Client: The target is the phenylacetic acid degradation protein from Fervidicoccus fontis: MSEAINKSEIREKIIEALKGVYDPEIPVNIYDLGLIYEIQVNDDMSVYIRMGLTTPFCPMVSSIVSVVEEEVEKKLSSLGFKKVYVDIDISKPWSAKMITKEGREQLKSIYGYDIVEEMIKREEEMMSSEKT

The starting antibody Fv is: VH: DVQLQESGPSLVKPSQTLSLTCSVTGDSVTNYYWSWIRKFPGNRLEYMGYVYNDAEYYYNPSLKSRISITRDTSKNQYYLDLNSVTTEDTATYYCANAYLDYWGQGTLVTVSA VL: DIVLTQSPATLSVTPGNSVSLSCRASQSDNIILHWYQQKSHESPRLLIKAVSILESGIPSRFSGSGSGTDFTLSINSVETEDFGMYFCQQRKHGSVTFGGGTKLEIK

Here is the predicted structure of the unmutated complex.
């Protein structure tokens, strides 16, 4: 193990781990859903991840957090990392617009059409029909 | 960047409804979940709840029968209604996003006969 | 619900000295603890997120530590601009709780 931590290389490994974690309802990984807001590699050999949810009252949130923690810890275990903090940030509602190009192509392959475009249309229709 | 400004009465009588407005500038109210927090005399903070829309909201159980948080997308505002106030509701009220990294300046509301 | 208990309620310090502020949680459950500073006539400001991670722009004299139920905010060599209220805060699945606060004041 080197005496210096290459944070960029570690960040790439974390992203690889996150791409292995899937949303329970949308068949694309949480990174390509656009749910990862911040990744911080700390000098004390810990990792901080700030992420959103597709819905703030997701009953699976504890399970998703556990899987993220396990997959990232596993990916980094040989490098001496000890703790992964997963901070759920519900400050912003998720939108299908946040899905990456790669996630959108993956969903197109699965469903046979551009389902993300339909999701965006549905979101826009709901917003235009809201009244107070 | 997002800016938040509270407005409303500074004095409310017991048993009335406290109604406050948060005006959001710099971004759409639809891009965030929005919350209200209050700070009592003696410096204790209490998280009151958050709103996105009619189906996605949370109210602190200690306030659940008295509180309503709503929004108006056409005005880019969201609101606090707290029913049946008592002198114990005297506090400085803050609007903030739900993650609590953007805060308004706060507005003191005194509940007094 | 998780209760956060901060101690002491008031901490008097001479500038240049170091201090530690305590926050204790009622449950041990992978607490993601944040620290806020509130100076007079200002809104709260996030200092430290997730126990130990300094928010951007926060001086390195601030540090956080802890695990389980016991968490500490440390200020190495307190400066006059540091006086004010300090709050710990946690979020668990939509539920937000603040500690009772510690007032840091000049001795």
């Amino acid at each position: 193990m080197s005496e210096a931590i290459n944070k960029s290389e570690i960040r790439e490994k974390i992203i690889e781990a996150l791409k292995g974690v899937y949303d329970p309802e949308i068949p694309v990984n949480i990174y390509d859903l656009g749910l990862i807001y911040e990744i911080q590699v700390n000098d004390d050999m810990s990792v901080y991840i700030r992420m959103g949810l597709t819905t703030p009252f997701c009953p699976m949130v504890s399970s998703i957090v556990s899987v993220v923690e396990e997959e990232v810890e596993k990916k980094l275990s040989s490098l001496g990392f000890k703790k992964v903090y997963v901070d759920i940030d519900i400050s912003k509602p998720w939108s299908a617009k946040m899905i990456t190009k790669e996630g959108r192509e993956q969903l197109k392959s699965i469903y046979g059409y551009d389902i993300v475009e339909e999701m965006i249309k549905r979101e826009e229709e709901m917003m235009s029909s809201e009244k107070t | 960047d997002v800016q938040l400004q509270e407005s409303g009465p500074s004095l409310v009588k017991p048993s009335q409804t406290l109604s406050l407005t948060c005006s959001v500038t710099g971004d759409s109210v639809t891009n965030y979940y929005w919350s209200w927090i209050r700070k009592f005399p003696g410096n204790r903070l209490e998280y009151m709840g958050y709103v996105y829309n009619d189906a996605e909201y949370y109210y602190n159980p200690s306030l659940k029968s008295r509180i309503s948080i709503t929004r108006d997308t056409s005005k880019n505002q969201y609101y606090l209604d707290l029913n049946s106030v008592t002198t114990e509701d005297t506090a400085t009220y803050y609007c903030a996003n739900a993650y609590l990294d953007y805060w308004g300046q706060g507005t003191l509301v005194t509940v007094s006969a | 619900d998780i209760v956060l208990t901060q101690s002491p309620a008031t901490l008097s310090v001479t500038p240049g000295n170091s201090v530690s502020l305590s926050c204790r949680a009622s449950q041990s459950d992978n607490i993601i603890l944040h620290w806020y500073q509130q100076k007079s006539h200002e809104s709260p400001r996030l200092l430290i997120k997730a126990v130990s991670i300094l928010e951007s722009g926060i001086p390195s004299r601030f540090s956080g530590s802890g695990s389980g139920t016991d968490f500490t905010l440390s200020i190495n060599s307190v400066e006059t601009e540091d006086f004010g209220m300090y709050f710990c805060q946690q979020r668990k699945h939509g539920s937000v709780t603040f500690g009772g606060g510690t007032k840091l004041e000049i001795k």

Consultant: All structures and binding outcomes here are computed predictions, not measurements.

Client: Numbering each chain sequentially, does heavy Y32Q with light N30Y strengthen or weaken the complex?

Consultant: It is predicted to weaken it. In the parent sequence, heavy Tyr32 rests against target Ser91 and Lys92, while light Asn30 grazes target Glu69. The mutant cannot be placed reliably, so contacts cannot explain the decline. Neither mutation is kept.

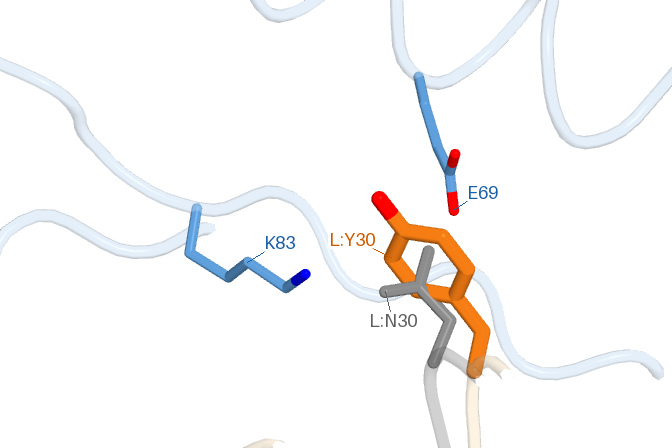
Light N30Y, overlaid on the parent's pose near target Glu69 and Lys83, with the old side chain gray, the new one orange and target residues blue. Each close-up shows one of several predicted models, with close polar atoms joined by dashes; some don't hold up in repeat predictions, and the text doesn't count them.

Client: Does heavy T30D with light N30R improve binding over the parent sequence?

Consultant: No, predicted binding is on a par. Heavy position 30 touches target Met127 either way. Light Arg30 forms salt bridges with target Glu69 and Glu73, and light Arg91 gains one with target Asp87. Lost packing against target Ser91 and Val61 may offset these, and exposed charge pairs often add little. The parent sequence stays.

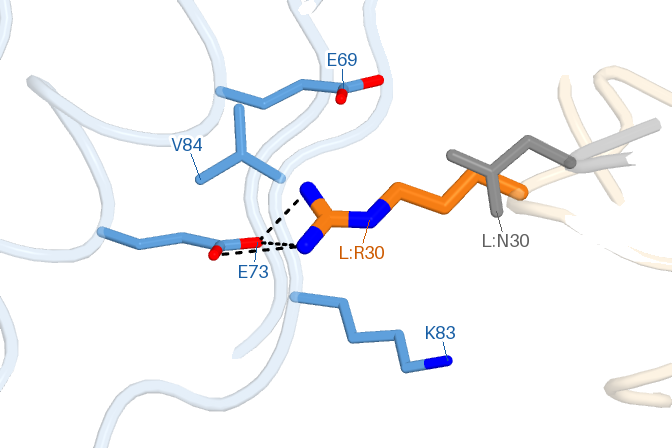
Light N30R with target Glu69, Glu73, Lys83 and Val84.

Client: Is the heavy Y99N mutant a stronger binder?

Consultant: Yes, it is modelled as stronger, and it becomes the parent sequence. In CDR-H3, the tyrosine hydrogen-bonds to target Tyr48 and Asp87. Asparagine instead lies along target Asp89, Ile90 and Ser91, bonding to the Ile90 backbone. Light Arg91 also engages target Asp87 and the Ile88 backbone, although heavy Tyr33 and Tyr50 leave target Ile90. A short amide seems to suit this stretch of accessible backbone better than a bulky ring.

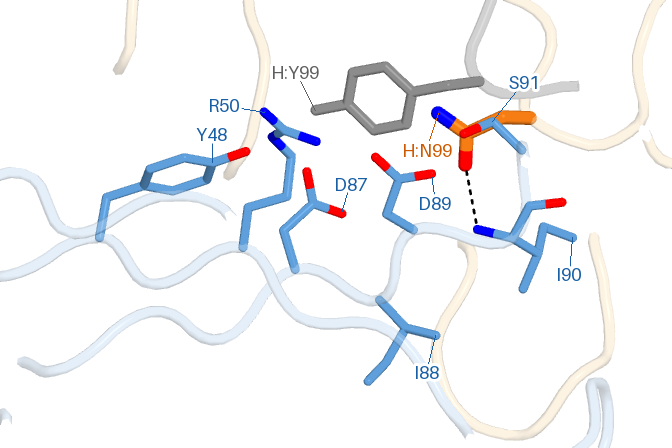
Heavy Y99N with target Tyr48, Arg50 and Asp87 through Ser91.

Client: In which direction does binding move with heavy T30K and light K92L?

Consultant: Upward: predicted binding improves, and both carry forward. Heavy Lys30 keeps the threonine's contact with target Met127. In CDR-L3, light Lys92 meets target Val65, whereas leucine meets Val61 on the same helix. A nonpolar side chain plausibly suits those valines, but neither mutation is tested alone.

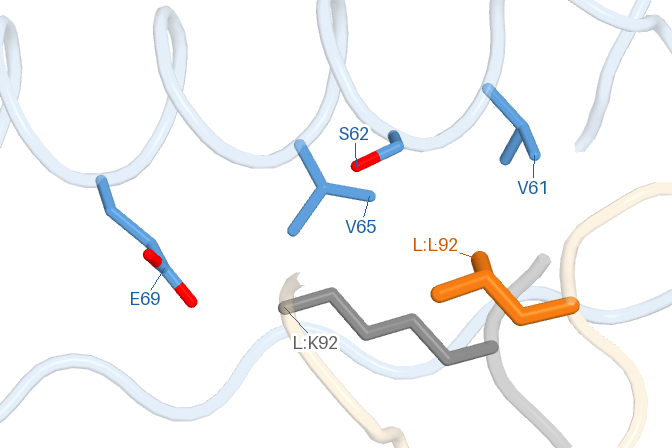
Light K92L with target Val61, Ser62, Val65 and Glu69.

Client: Is binding worse or better with heavy Y50L and heavy N99G?

Consultant: Far worse in the prediction, so both are dropped. Heavy Tyr50 covers target Pro56 and Phe57, while leucine reaches only Phe57. Heavy Gly99 merely brushes target Ser91, giving up the asparagine's packing and its bond to the target Ile90 backbone. Thinning two contact patches at once probably explains the large decline.

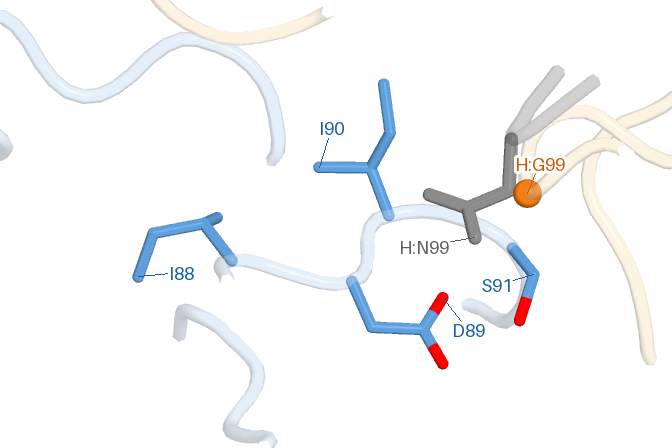
Heavy N99G with target Ile88 through Ser91.

Client: Is binding enhanced by heavy Y32Q with light I32K?

Consultant: No, computed binding is essentially unaltered, and the parent sequence stands. Heavy Gln32 only skims target Lys92, where the tyrosine packs. Light position 32 trades packing against target Val86 for a salt bridge to target Glu69, which light Asn30 now also hydrogen-bonds. The polar gains may balance the packing losses.

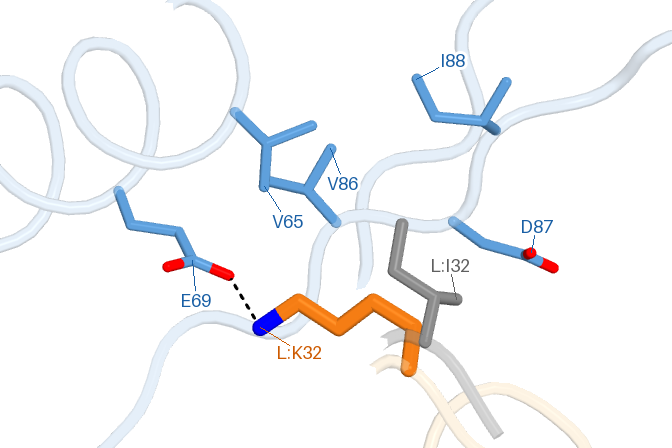
Light I32K with target Val65, Glu69 and Val86 through Ile88.

Client: Do light N30H and light S95P strengthen or weaken the complex?

Consultant: They strengthen the modelled complex, and both are kept. Light Asn30 hydrogen-bonds to target Ser66 and the Ser62 backbone. Histidine lies against target Val65 and Ser66 and bonds to Ser66 and Glu69, so its polar ring seems suited to this partly polar helix. Light Pro95 has no lasting target contact, where serine grazes target Phe57. It might shape CDR-L3, as light Leu92 now reaches target Ile88, but the two effects cannot be separated.

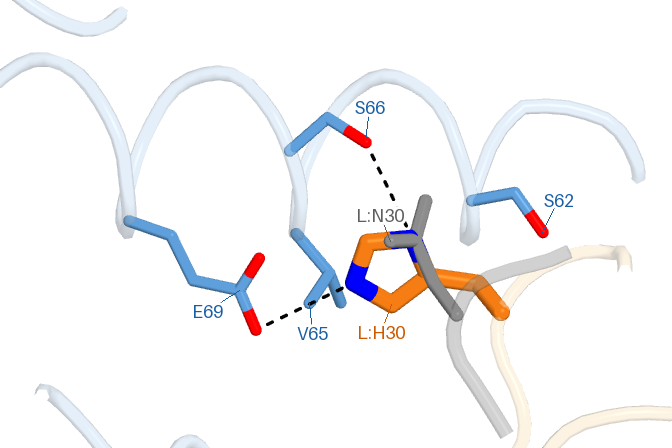
Light N30H with target Ser62, Val65, Ser66 and Glu69.

Client: Compared with the parent sequence, does light R91G with light V96Y improve binding?

Consultant: Yes, predicted binding improves, making this the new parent sequence. Glycine surrenders the arginine's salt bridge to target Asp87, its bond to the Ile88 backbone and its packing against Ile90. However, light Tyr96 spans target Phe57 and Ile90, where valine reaches only Phe57. Heavy Tyr47 also meets target Phe57, and heavy Asn97 and Asn99 gain hydrogen bonds to target Ser91 and Asp89, respectively. Removing the arginine may make room for the ring on this hydrophobic patch.

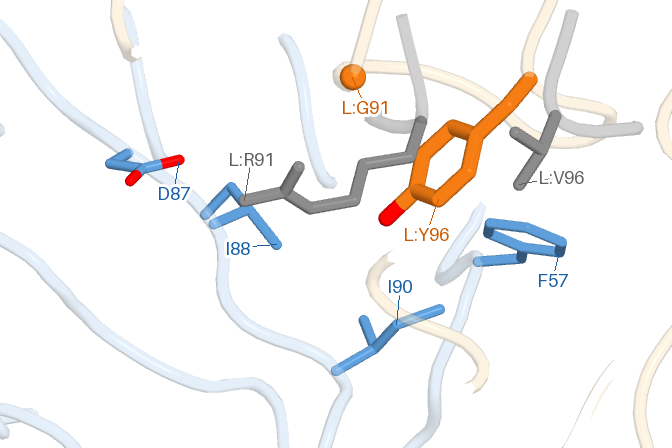
Light R91G and V96Y with target Phe57, Asp87, Ile88 and Ile90.

Client: Is the mutant with heavy Y58I and light Y96W a stronger binder?

Consultant: No, it is expected to be weaker, and it is set aside. Heavy Ile58 still touches target Phe57, and light Trp96 still spans target Phe57 and Ile90, so the direct contacts explain little. Heavy Asn97 and Asp101 lose their hydrogen bonds to target Ser91, perhaps because the new shapes shift the fit.

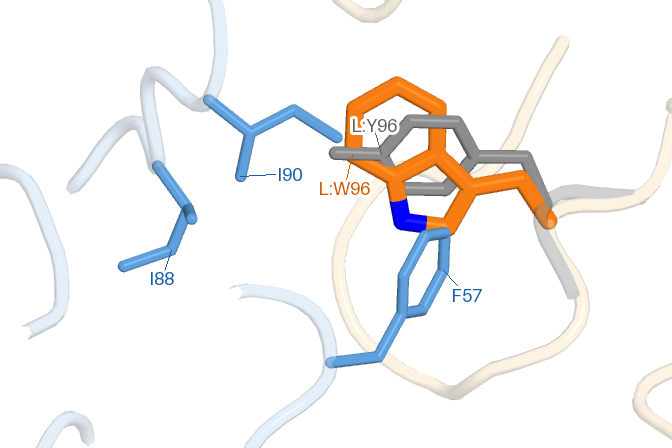
Light Y96W with target Phe57, Ile88 and Ile90.

Client: Which way does binding go with heavy D54N and light G94N?

Consultant: Downward: computed binding deteriorates, so neither is kept. Heavy Asn54 removes a negative charge near target Glu130, and light Asn94 packs against target Phe57, which glycine hardly reaches. Both look helpful, so the contacts do not explain the result. CDR-L3 may need the backbone freedom of glycine.

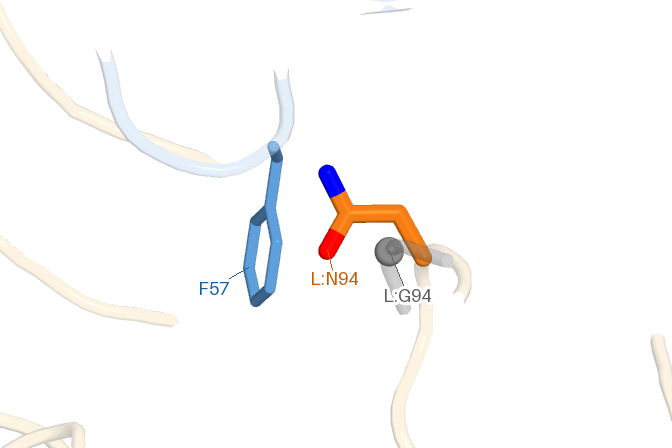
Light G94N with target Phe57.

Client: Is binding worse or better with heavy A98G and light Y96V?

Consultant: Much worse, as predicted here, and the parent sequence stays. Heavy Ala98 and light Tyr96 both press on target Ile90. Glycine scarcely touches it, valine retains only target Phe57, and heavy Asn99 loses its packing on Ile90 too. Uncovering that hydrophobic side chain is the likely cost. Earlier parents also have light Val96, but with light Arg91, which can cover target Ile90 itself.

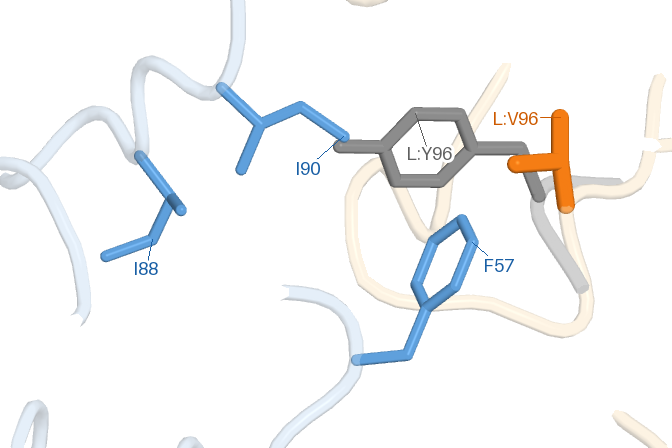
Light Y96V with target Phe57, Ile88 and Ile90.

Client: Is binding enhanced by heavy Y33I with heavy N99D?

Consultant: No, predicted binding is greatly diminished, and both are discarded. Heavy Ile33 keeps the backbone bond to target Ser91 and the contacts with Pro56 and Pro93, but loses Lys92. Heavy Asp99 bonds to target Ile90 and Ser91, yet puts a negative charge beside target Asp89, where asparagine offers a hydrogen bond. Heavy Asn97 and Asp101 also release target Ser91. Repulsion and the missing ring may both contribute.

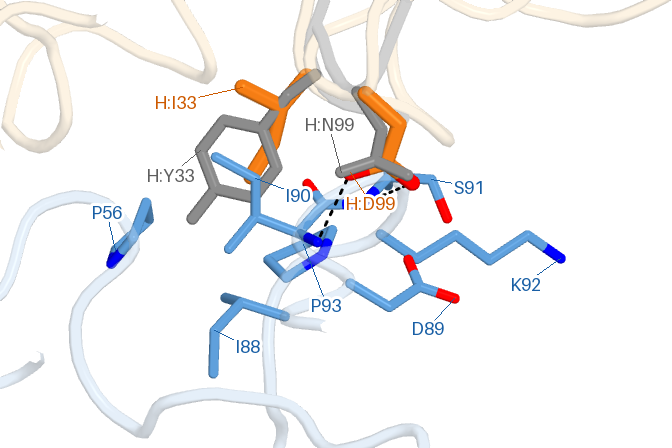
Heavy N99D and Y33I with target Pro56 and Ile88 through Pro93.

Client: Does heavy N99Q strengthen or weaken the complex?

Consultant: It is predicted to do neither, so asparagine stays. Glutamine still touches target Asp89, without the hydrogen bond, and bonds to the target backbone at Ile88 as well as Ile90. Heavy Asn97 and Asp101 lose their bonds to target Ser91 here too, so that loss need not be costly. Either neutral amide appears to fit.

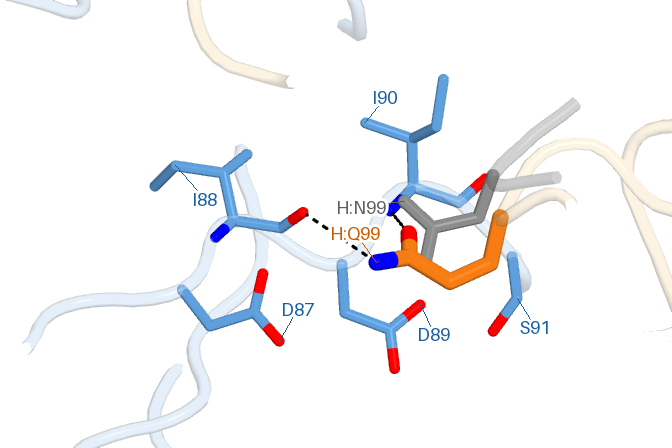
Heavy N99Q with target Asp87 through Ser91.

Client: Does heavy D54N with heavy N97R improve on the parent sequence?

Consultant: No, modelled binding is comparable, and neither is adopted. Heavy Asn54 again removes the like charge near target Glu130. Heavy Arg97 leans on target Ser91 instead of hydrogen-bonding to it, and heavy Tyr33 and Ala98 gain packing there, while heavy Asn99 loses its hold on target Ile90. These shifts may cancel.

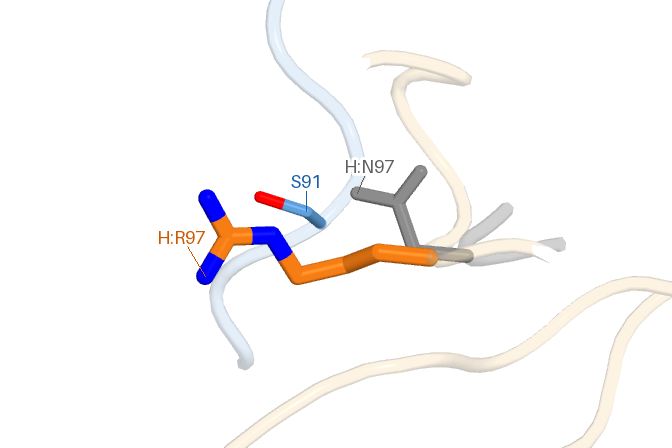
Heavy N97R with target Ser91.

Client: Which design is best overall?

Consultant: The one carrying heavy T30K and Y99N with light N30H, R91G, K92L, S95P and V96Y. It is predicted to bind far better than the start, with a confidently modelled interface: VH: DVQLQESGPSLVKPSQTLSLTCSVTGDSVKNYYWSWIRKFPGNRLEYMGYVYNDAEYYYNPSLKSRISITRDTSKNQYYLDLNSVTTEDTATYYCANANLDYWGQGTLVTVSA VL: DIVLTQSPATLSVTPGNSVSLSCRASQSDHIILHWYQQKSHESPRLLIKAVSILESGIPSRFSGSGSGTDFTLSINSVETEDFGMYFCQQGLHGPYTFGGGTKLEIK

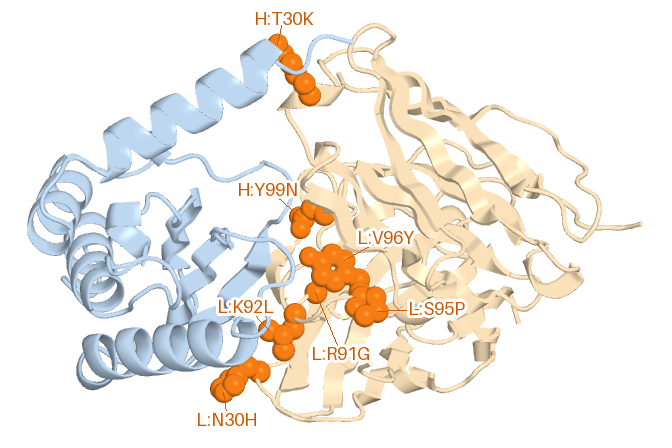
The final complex, with the target pale blue, the binder pale orange and side chains that differ from the start as orange spheres.

Client: What does this target want from a binder?

Consultant: The predictions favor hydrophobic cover over target Pro56, Phe57 and Ile90, supplied by light Tyr96 and heavy Tyr33, Tyr47, Tyr50, Tyr58 and Ala98, with light Gly91 perhaps making room. Along target Asp89 to Ser91, they favor a neutral amide at heavy position 99 that bonds to the backbone. On the target helix from Val61 to Glu69, they favor nonpolar light Leu92 and the polar ring of light His30.

Only heavy position 99 is isolated by single mutations, so the other preferences are less certain. With that caveat, the predictions argue against glycine or an acid there, shrinking the side chains around target Pro56, Phe57 and Ile90, enlarging light Tyr96 to tryptophan, or replacing light Gly94 with asparagine. They show no reward for salt bridges gained at the expense of packing.